Q: What surface of the target does this binder cover?

A: The target is spermine synthase from the PVC group of bacteria. Two helices of a 65-residue minibinder cover a patch of helices and loops, rich in aromatic side chains and bordered by charged ones. All structures and outcomes here are computed predictions, and none has been measured.

Q: These are the starting sequences.

Target: MSTTASSSEEQMAELSCANLPAQARVLIGGLGFGFTLKRVLALTGPDAVVDVAELLPVIVEWNREFLHEVNGQLLDDPRVRIHVRDVYELIDGCGNERYDTILLDVDNGPDPFVQDVNERLYQKPGIERIKQALRPGGRVIFWSAHPDKSFAKSLQGAFRNVECIPAKAYPKAKRFTHTLFVADRT

Binder: MYEFDVESELQAKIFKKFVEVLVKRYPQFSESFFELKDGKAIANLEEKYYSFLRKFEIELQRVPN

Structure prediction before any mutation:
């Protein structure tokens, strides 16, 4: 049951999945324990397509091997397509299969297990690629540990309705150490 | 070293499985680098792994009791 203390992954999913069409295409960057994916699946219809990009195969293994005890058999949902890839590659390579919404729950710093990093998503060329990967009227949401006024201004240059929402990392966190950046494509 | 709270039996089970899969997947890790002690998980890893461990900690804290 959602409350004012609901976690930011629920908030991110709820903000991104408002007003989706019946055959929505959703991209999630970052699998984690599947909390964001679980909420997206609850908010989308049976004909939706939910692409999930996860850089680390070990995280997919966690979800298949034991995290189903936490969130159920999420990866067996027919709407879900798991890609063990940098989410930037899906964004850059989507062609005409654009997304109604893109949720990015990724670090923008170096990852010790892979060469590639998510930093490109936060720079102007990456922001433009995200815009092109969205359908008109589509929404992108960034979950970031690094609030940055410069990044917010970059989003304002490319998108509409840019909002910066302070967020806790998890419900019991003492501080708002994260920011949700919400932006709409025209 | 990286350290974080583990408050429930379920969280402790998840941490143990996390370590098991991580060590099996990545030969640079050993189970001896990890410890559960007095309601805390301890990871004796280099600082370059702290952002990864922080992501795990965040997710673990979302697991209900």
């Amino acid at each position: 049951m959602s409350t004012t203390a609901s976690s930011s992954e629920e908030q991110m999913a709820e903000l991104s999945c408002a007003n989706l069409p019946a055959q929505a295409r959703v991209l999630i960057g970052g699998l984690g324990f599947g909390f964001t994916l679980k909420r997206v699946l609850a908010l989308t219809g049976p004909d939706a397509v939910v692409d999930v990009a996860e850089l680390l195969p070990v995280i997919v293994e966690w979800n298949r091997e034991f995290l189903h005890e936490v969130n159920g058999q999420l990866l067996d949902d027919p709407r879900v397509r798991i890609h063990v890839r940098d989410v930037y590659e899906l964004i850059d390579g989507c062609g005409n299969e654009r997304y109604d919404t893109i949720l990015l729950d990724v670090d923008n710093g170096p990852d010790p297990f892979v060469q590639d990093v998510n930093e490109r998503l936060y720079q102007k060329p990456g922001i433009e690629r995200i815009k092109q990967a969205l359908r008109p009227g589509g929404r992108v949401i960034f979950w970031s540990a690094h609030p940055d006024k410069s990044f917010a201004k970059s989003l304002q240059g490319a998108f509409r309705n840019v909002e910066c929402i302070p967020a806790k990392a998890y419900p019991k966190a003492k501080r708002f150490t994260h920011t949700l950046f919400v932006a709409d494509r025209t | 070293m990286y350290e974080f709270d583990v408050e429930s039996e379920l969280q402790a089970k998840i941490f143990k499985k996390f370590v098991e899969v991580l060590v099996k997947r990545y030969p640079q890790f050993s189970e001896s680098f990890f410890e559960l002690k007095d309601g805390k998980a301890i990871a004796n890893l280099e600082e370059k792994y702290y952002s990864f461990l922080r992501k795990f900690e965040i997710e673990l804290q979302r697991v209900p009791n």

Each design makes substitutions in the incumbent, the best binder so far. What happens with Glu59Asp and Arg62Asn?

A: Both sit in the second helix. Glu59 touches target Gly32 and Phe33, near the like-charged Asp105. Arg62 forms a salt bridge with target Glu9, rests against Phe35 and Tyr170, and hydrogen-bonds to the Ala169 backbone. The design scores level with the incumbent, which stays. Asn62 loses the Glu9 contact but keeps the rest, while Asp59 apparently trades one repulsion for another, with target Glu9.

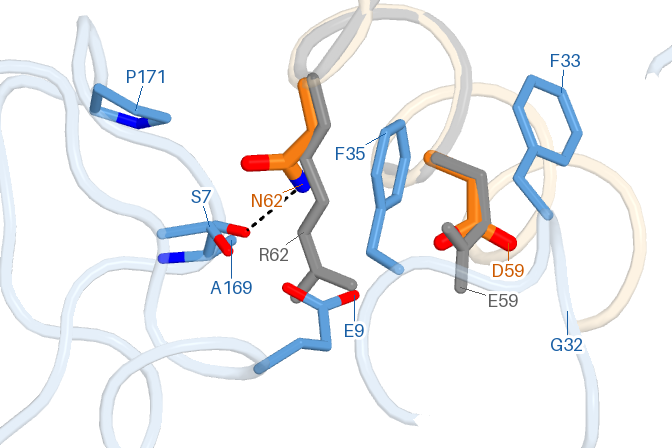
Arg62Asn and Glu59Asp, with old side chains gray, new ones orange, and target residues including Glu9, Phe33 and Phe35 blue. Only one of the repeated predictions is pictured each time, with dashes for its possible hydrogen bonds; a bond that most other predictions lack is treated as absent in the text.

Q: And Ile58Phe with Arg62Gln?

A: Ile58, also in the second helix, touches target Ala169, whose backbone bonds to binder Arg62. This pair scores below the incumbent. Phe58 adds target Tyr170, while Gln62 loses the salt bridge and backbone bond. Neither substitution can be blamed separately.

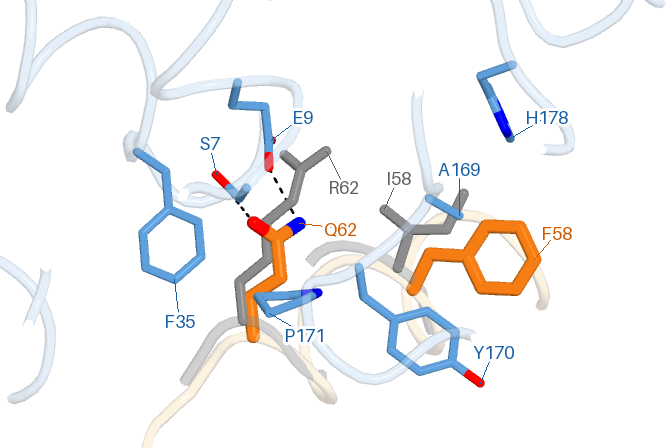
Arg62Gln and Ile58Phe near target Glu9, Ala169 and Tyr170.

Q: What about Ile58Val with Arg62Asp?

A: The same contacts with target Ala169 and Glu9 are at stake, and the design scores below the incumbent. Val58 keeps its contact, but Asp62 loses target Tyr170 and Ala169. Both it and binder Glu59 lie near target Glu9, so repulsion is a likely cause.

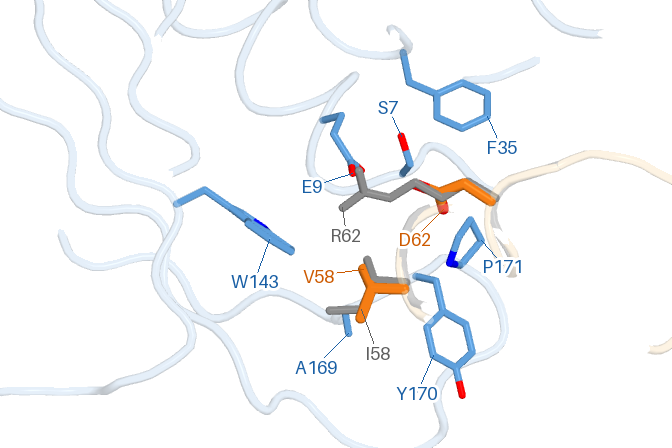
Arg62Asp and Ile58Val near target Glu9, Phe35 and Ala169.

Q: How do Phe52His and Arg62Leu fare?

A: Phe52, in the second helix, lies against target Leu56 and Phe113, while Arg62 pairs with target Glu9. The result falls below the incumbent. His52 exchanges target Leu56 for Pro110, and Leu62 makes no polar bonds. A more polar ring may suit this greasy patch poorly, though its effect is not isolated.

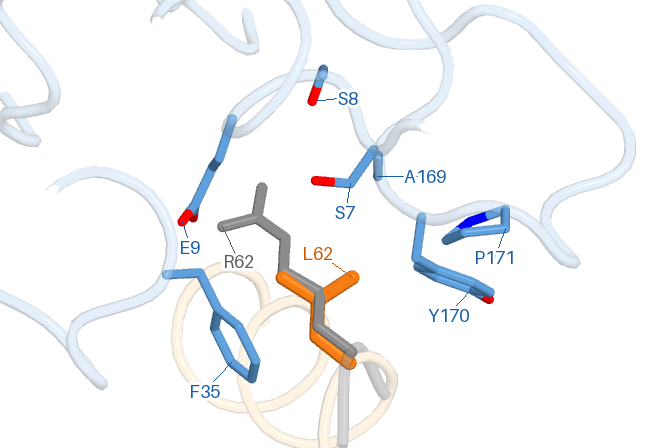
Arg62Leu beside target Ser7, Phe35 and Tyr170.

Q: What about Phe18Tyr with Phe56Val?

A: Phe18 in the first helix and Phe56 in the second both touch target Trp62, and Phe56 also meets target Phe33. Together the substitutions score below the incumbent. Tyr18 keeps its contact, but Val56 has no lasting one, and binder Phe52 loses both original partners. Valine may be too short to reach.

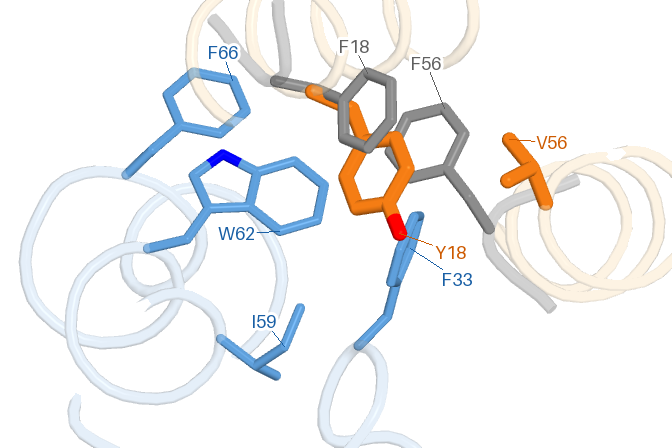
Phe18Tyr and Phe56Val around target Phe33 and Trp62.

Q: And Phe18Tyr with Lys55Glu?

A: Phe18 rests on target Trp62, whereas Lys55, in the second helix, has no consistent partner. This too scores below the incumbent. Glu55 reaches target Asn108 and Gly109, while contacts with target Leu56, Pro57 and Val58 are lost elsewhere. Tyr18 recurs from the previous design, making its added hydroxyl a suspect.

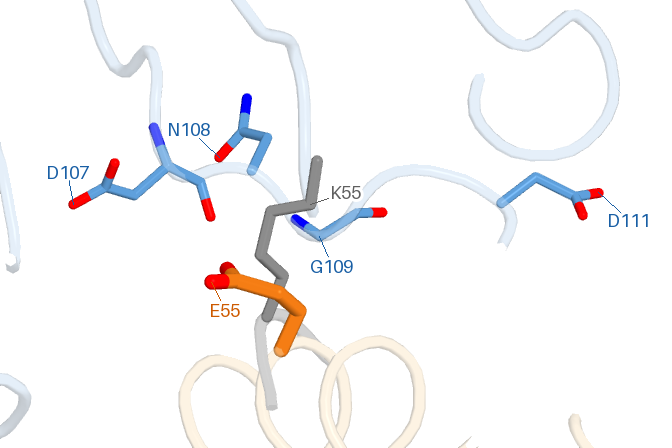
Lys55Glu beside target Asp107, Asn108, Gly109 and Asp111.

Q: What does Val21Ser do?

A: Val21, in the first helix, touches target Val58, Glu61 and Trp62. The design scores above the incumbent and replaces it. Ser21 contacts only target Trp62 but hydrogen-bonds to it, and that well-placed bond plausibly outweighs the lost packing.

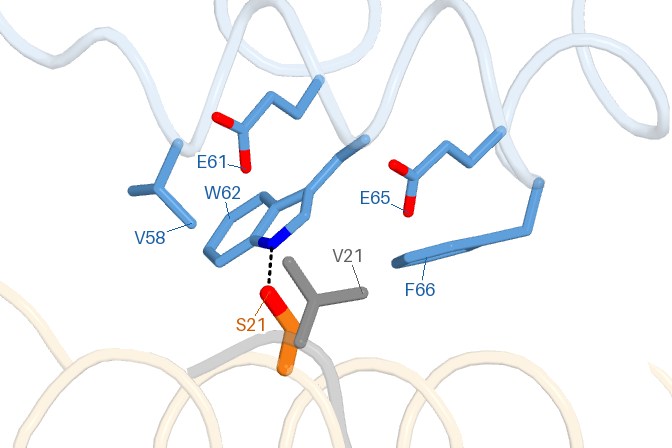
Val21Ser beside target Val58, Glu61 and Trp62.

Q: With Ser21 carried forward, what about Arg62Gln alone?

A: Arg62 has its salt bridge to target Glu9 and contacts with Phe35, Ala169 and Tyr170. The design scores about even with the incumbent. Gln62 stays against both rings and hydrogen-bonds to target Ser7 and Glu9, which may compensate for the missing charge.

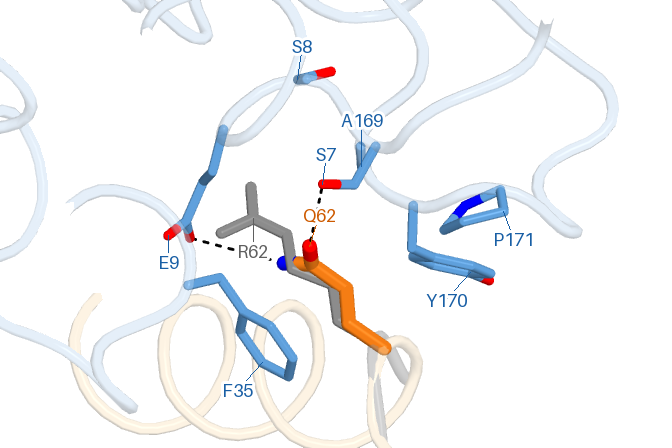
Arg62Gln among target Ser7, Glu9, Phe35 and Tyr170.

Q: And Arg62Met?

A: This replaces the same arginine, with its bonds to target Glu9 and Ala169, and again scores level. Met62 simply lies against target Phe35 and Tyr170, suggesting that the salt bridge is dispensable.

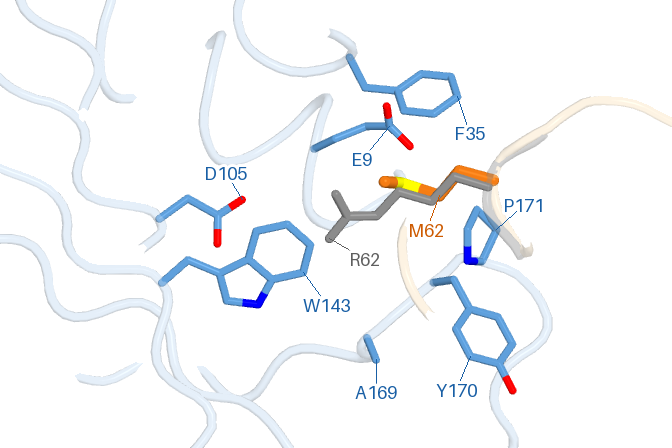
Arg62Met near target Glu9, Phe35 and Tyr170.

Q: What comes of Ser21Val with Lys48Tyr?

A: Ser21 bonds to target Trp62, and Lys48, in the second helix, only grazes target Pro112. The pair scores below the incumbent. Tyr48 gains packing and a backbone hydrogen bond at that proline, while Val21 cannot bond to the tryptophan. Given the earlier result for serine alone, the reversion is the likely cost.

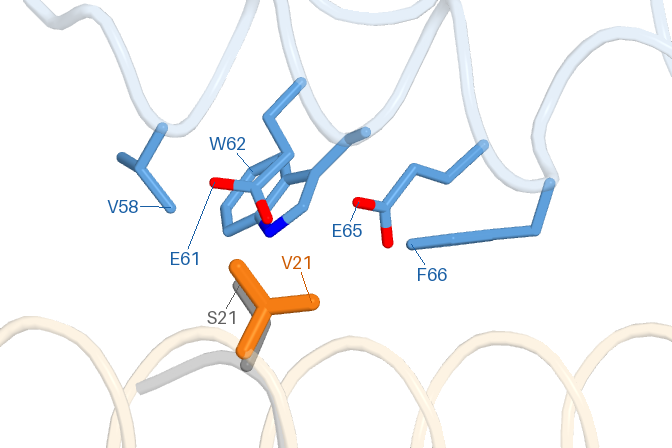
Ser21Val beside target Val58, Glu61 and Trp62.

Q: How about Ile58Tyr?

A: In the incumbent, Ile58 touches target Trp143 and Ala169. The two designs score alike. Tyr58 contacts target Ala169 and Tyr170, apparently an even exchange of aromatic neighbours.

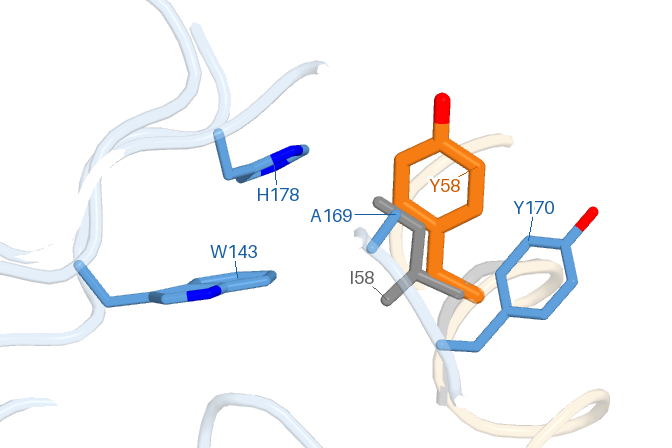
Ile58Tyr near target Trp143, Ala169 and Tyr170.

Q: And Gln61Lys?

A: Gln61, late in the second helix, leans on target Tyr170. This design scores far below the incumbent. No reliable placement of the binder is predicted, so contacts cannot explain the drop. The added positive charge is only a possible cause.

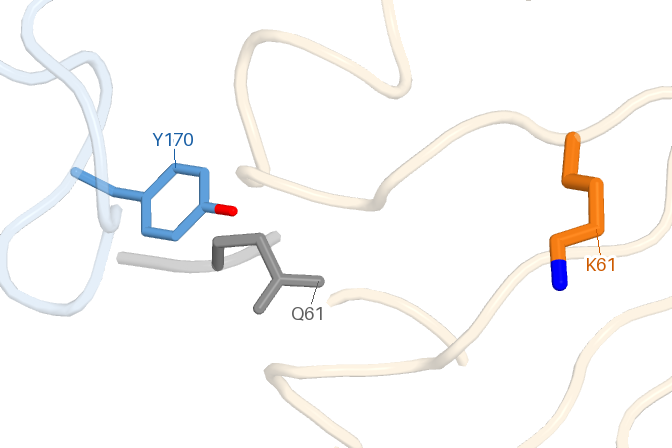
Gln61Lys laid onto the earlier design's pose, beside target Tyr170.

Q: What about Phe18Ala with Phe33Gln?

A: Phe18 touches target Trp62, while the binder's own Phe33, in a loop, has no stable target contact. Scoring above the incumbent, this design takes its place. Ala18 still meets the tryptophan, binder Leu22 now joins it, and Gln33 stays off the interface. A smaller residue may let the helix settle around the ring, but either substitution could contribute.

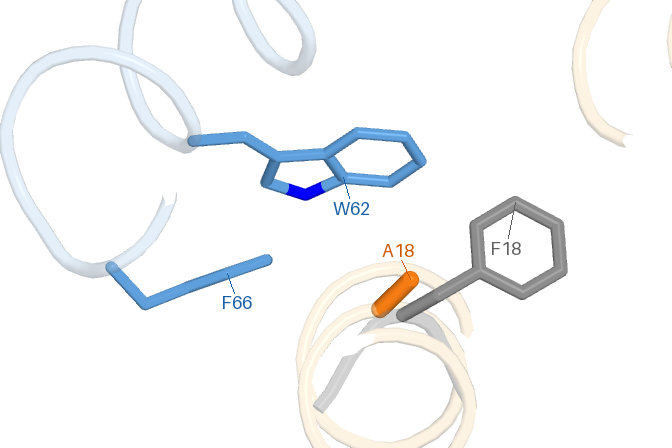
Phe18Ala beside target Trp62 and Phe66.

Q: Keeping Ala18, Ser21 and Gln33, what do Ile58Phe and Arg62Lys do?

A: Ile58 touches target Trp143 and Ala169, and Arg62 now adds a bond to target Ser8 to its original contacts. The design scores on a par with the incumbent. Phe58 meets target Ala169, Tyr170 and His178, while Lys62 keeps only target Phe35 and the salt-bridged Glu9. Gains and losses may cancel.

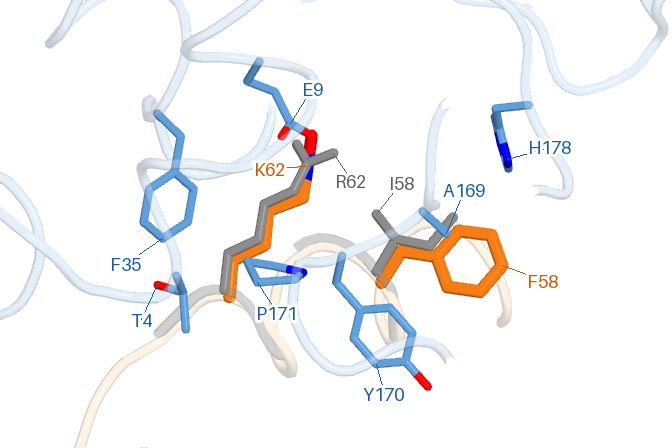
Arg62Lys and Ile58Phe near target Glu9, Phe35, Tyr170 and His178.

Q: What happens with Gln61Met?

A: Gln61 rests on target Tyr170, and the replacement scores about the same as the incumbent. Met61 keeps that contact, so another uncharged side chain seems to serve equally well.

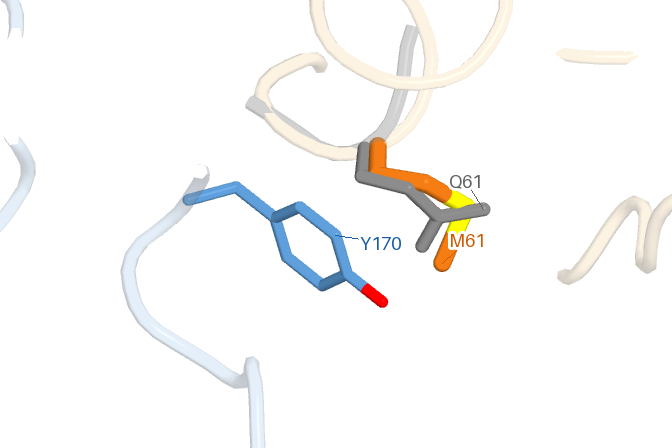
Gln61Met beside target Tyr170.

Q: And Glu59Gln with Arg62Gln?

A: Glu59 touches target Gly32 and Phe33 near Asp105, and Arg62 pairs with target Glu9. The result is level with the incumbent. Both glutamines hydrogen-bond to target Glu9, Gln59 also bonds to the target's Phe33 backbone, and binder Lys55 pairs with target Asp107. These gains may merely offset the arginine's lost bonds.

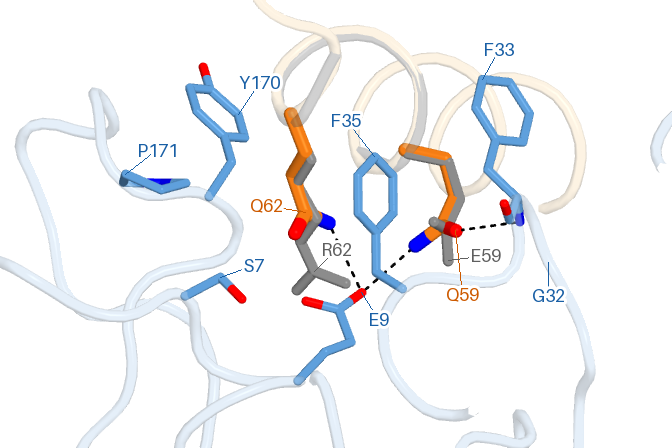
Arg62Gln and Glu59Gln near target Glu9, Phe33 and Phe35.

Q: How does Leu22Val fare?

A: Leu22, in the first helix, lies against target Trp62. The design scores neither clearly above nor below the incumbent. Val22 still reaches the ring, which probably suffices.

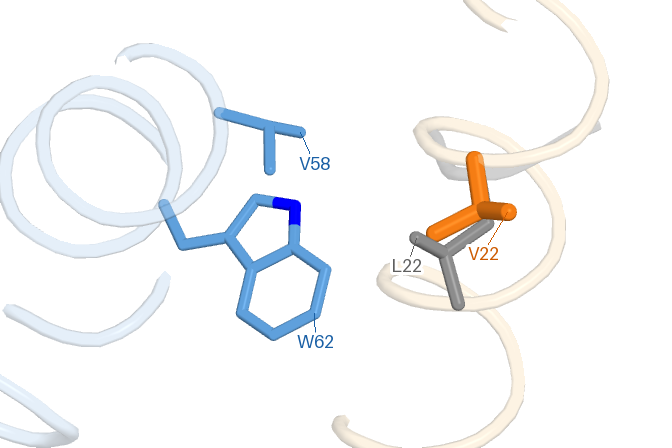
Leu22Val beside target Val58 and Trp62.

Q: What about Arg25Lys with Gln61Phe?

A: Arg25, in the first helix, touches target Val58 and forms a salt bridge with target Glu61, while binder Gln61 meets target Tyr170. The pair scores even with the incumbent, which stays. Lys25 and Phe61 preserve all those contacts, the likely reason for so little change.

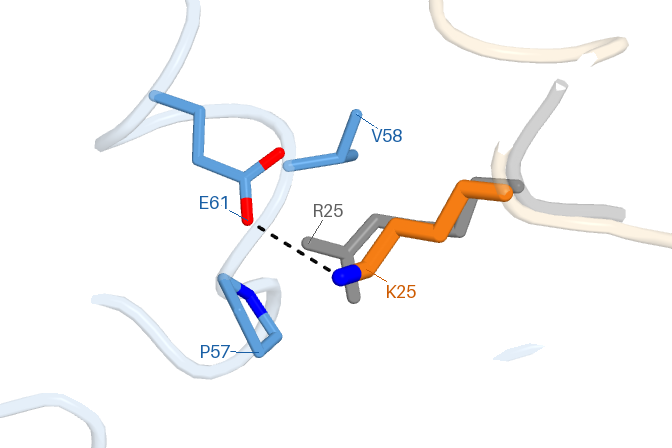
Arg25Lys near target Pro57, Val58 and Glu61.

Q: Which design is best overall?

A: The one carrying Phe18Ala, Val21Ser and Phe33Gln. It scores far above the starting design, and its interface is predicted with confidence.

Sequence: MYEFDVESELQAKIFKKAVESLVKRYPQFSESQFELKDGKAIANLEEKYYSFLRKFEIELQRVPN

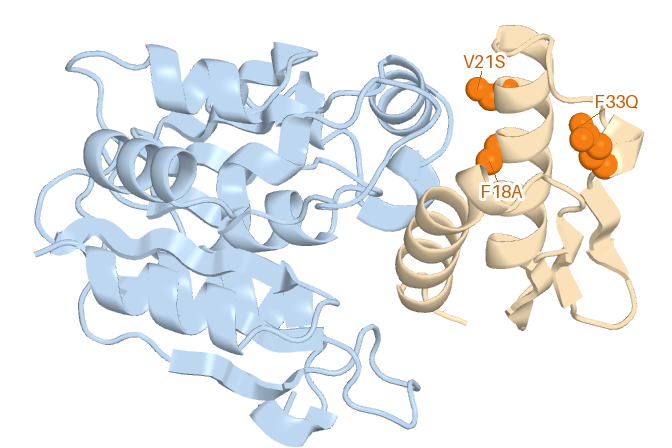
The final complex, with the target pale blue, the binder pale orange, and binder Ala18, Ser21 and Gln33 as orange spheres.

Q: What does this target want from a binder?

A: Around target Trp62, the predictions favor a small hydrogen-bonding serine at binder position 21, the only gain traced to a single substitution. They also favor Ala18, at least alongside Gln33, and accept leucine or valine at 22. The modelled hydrophobic core places binder Phe52 on target Leu56 and Phe113, and binder Phe56 on target Phe33 and Trp62, so both rings look worth keeping.

Other binder positions allow more choice. Arginine or lysine at 25 pairs with target Glu61, position 58 accepts isoleucine or tyrosine, and 61 accepts uncharged glutamine, methionine or phenylalanine. At 62, arginine, glutamine and methionine all cover target Phe35 and Tyr170.

The predictions argue most strongly against lysine at binder position 61. On the weaker evidence of paired substitutions, they also disfavor Tyr18, His52, Val56, Phe58 combined with Gln62, and an acidic residue at 62 facing target Glu9.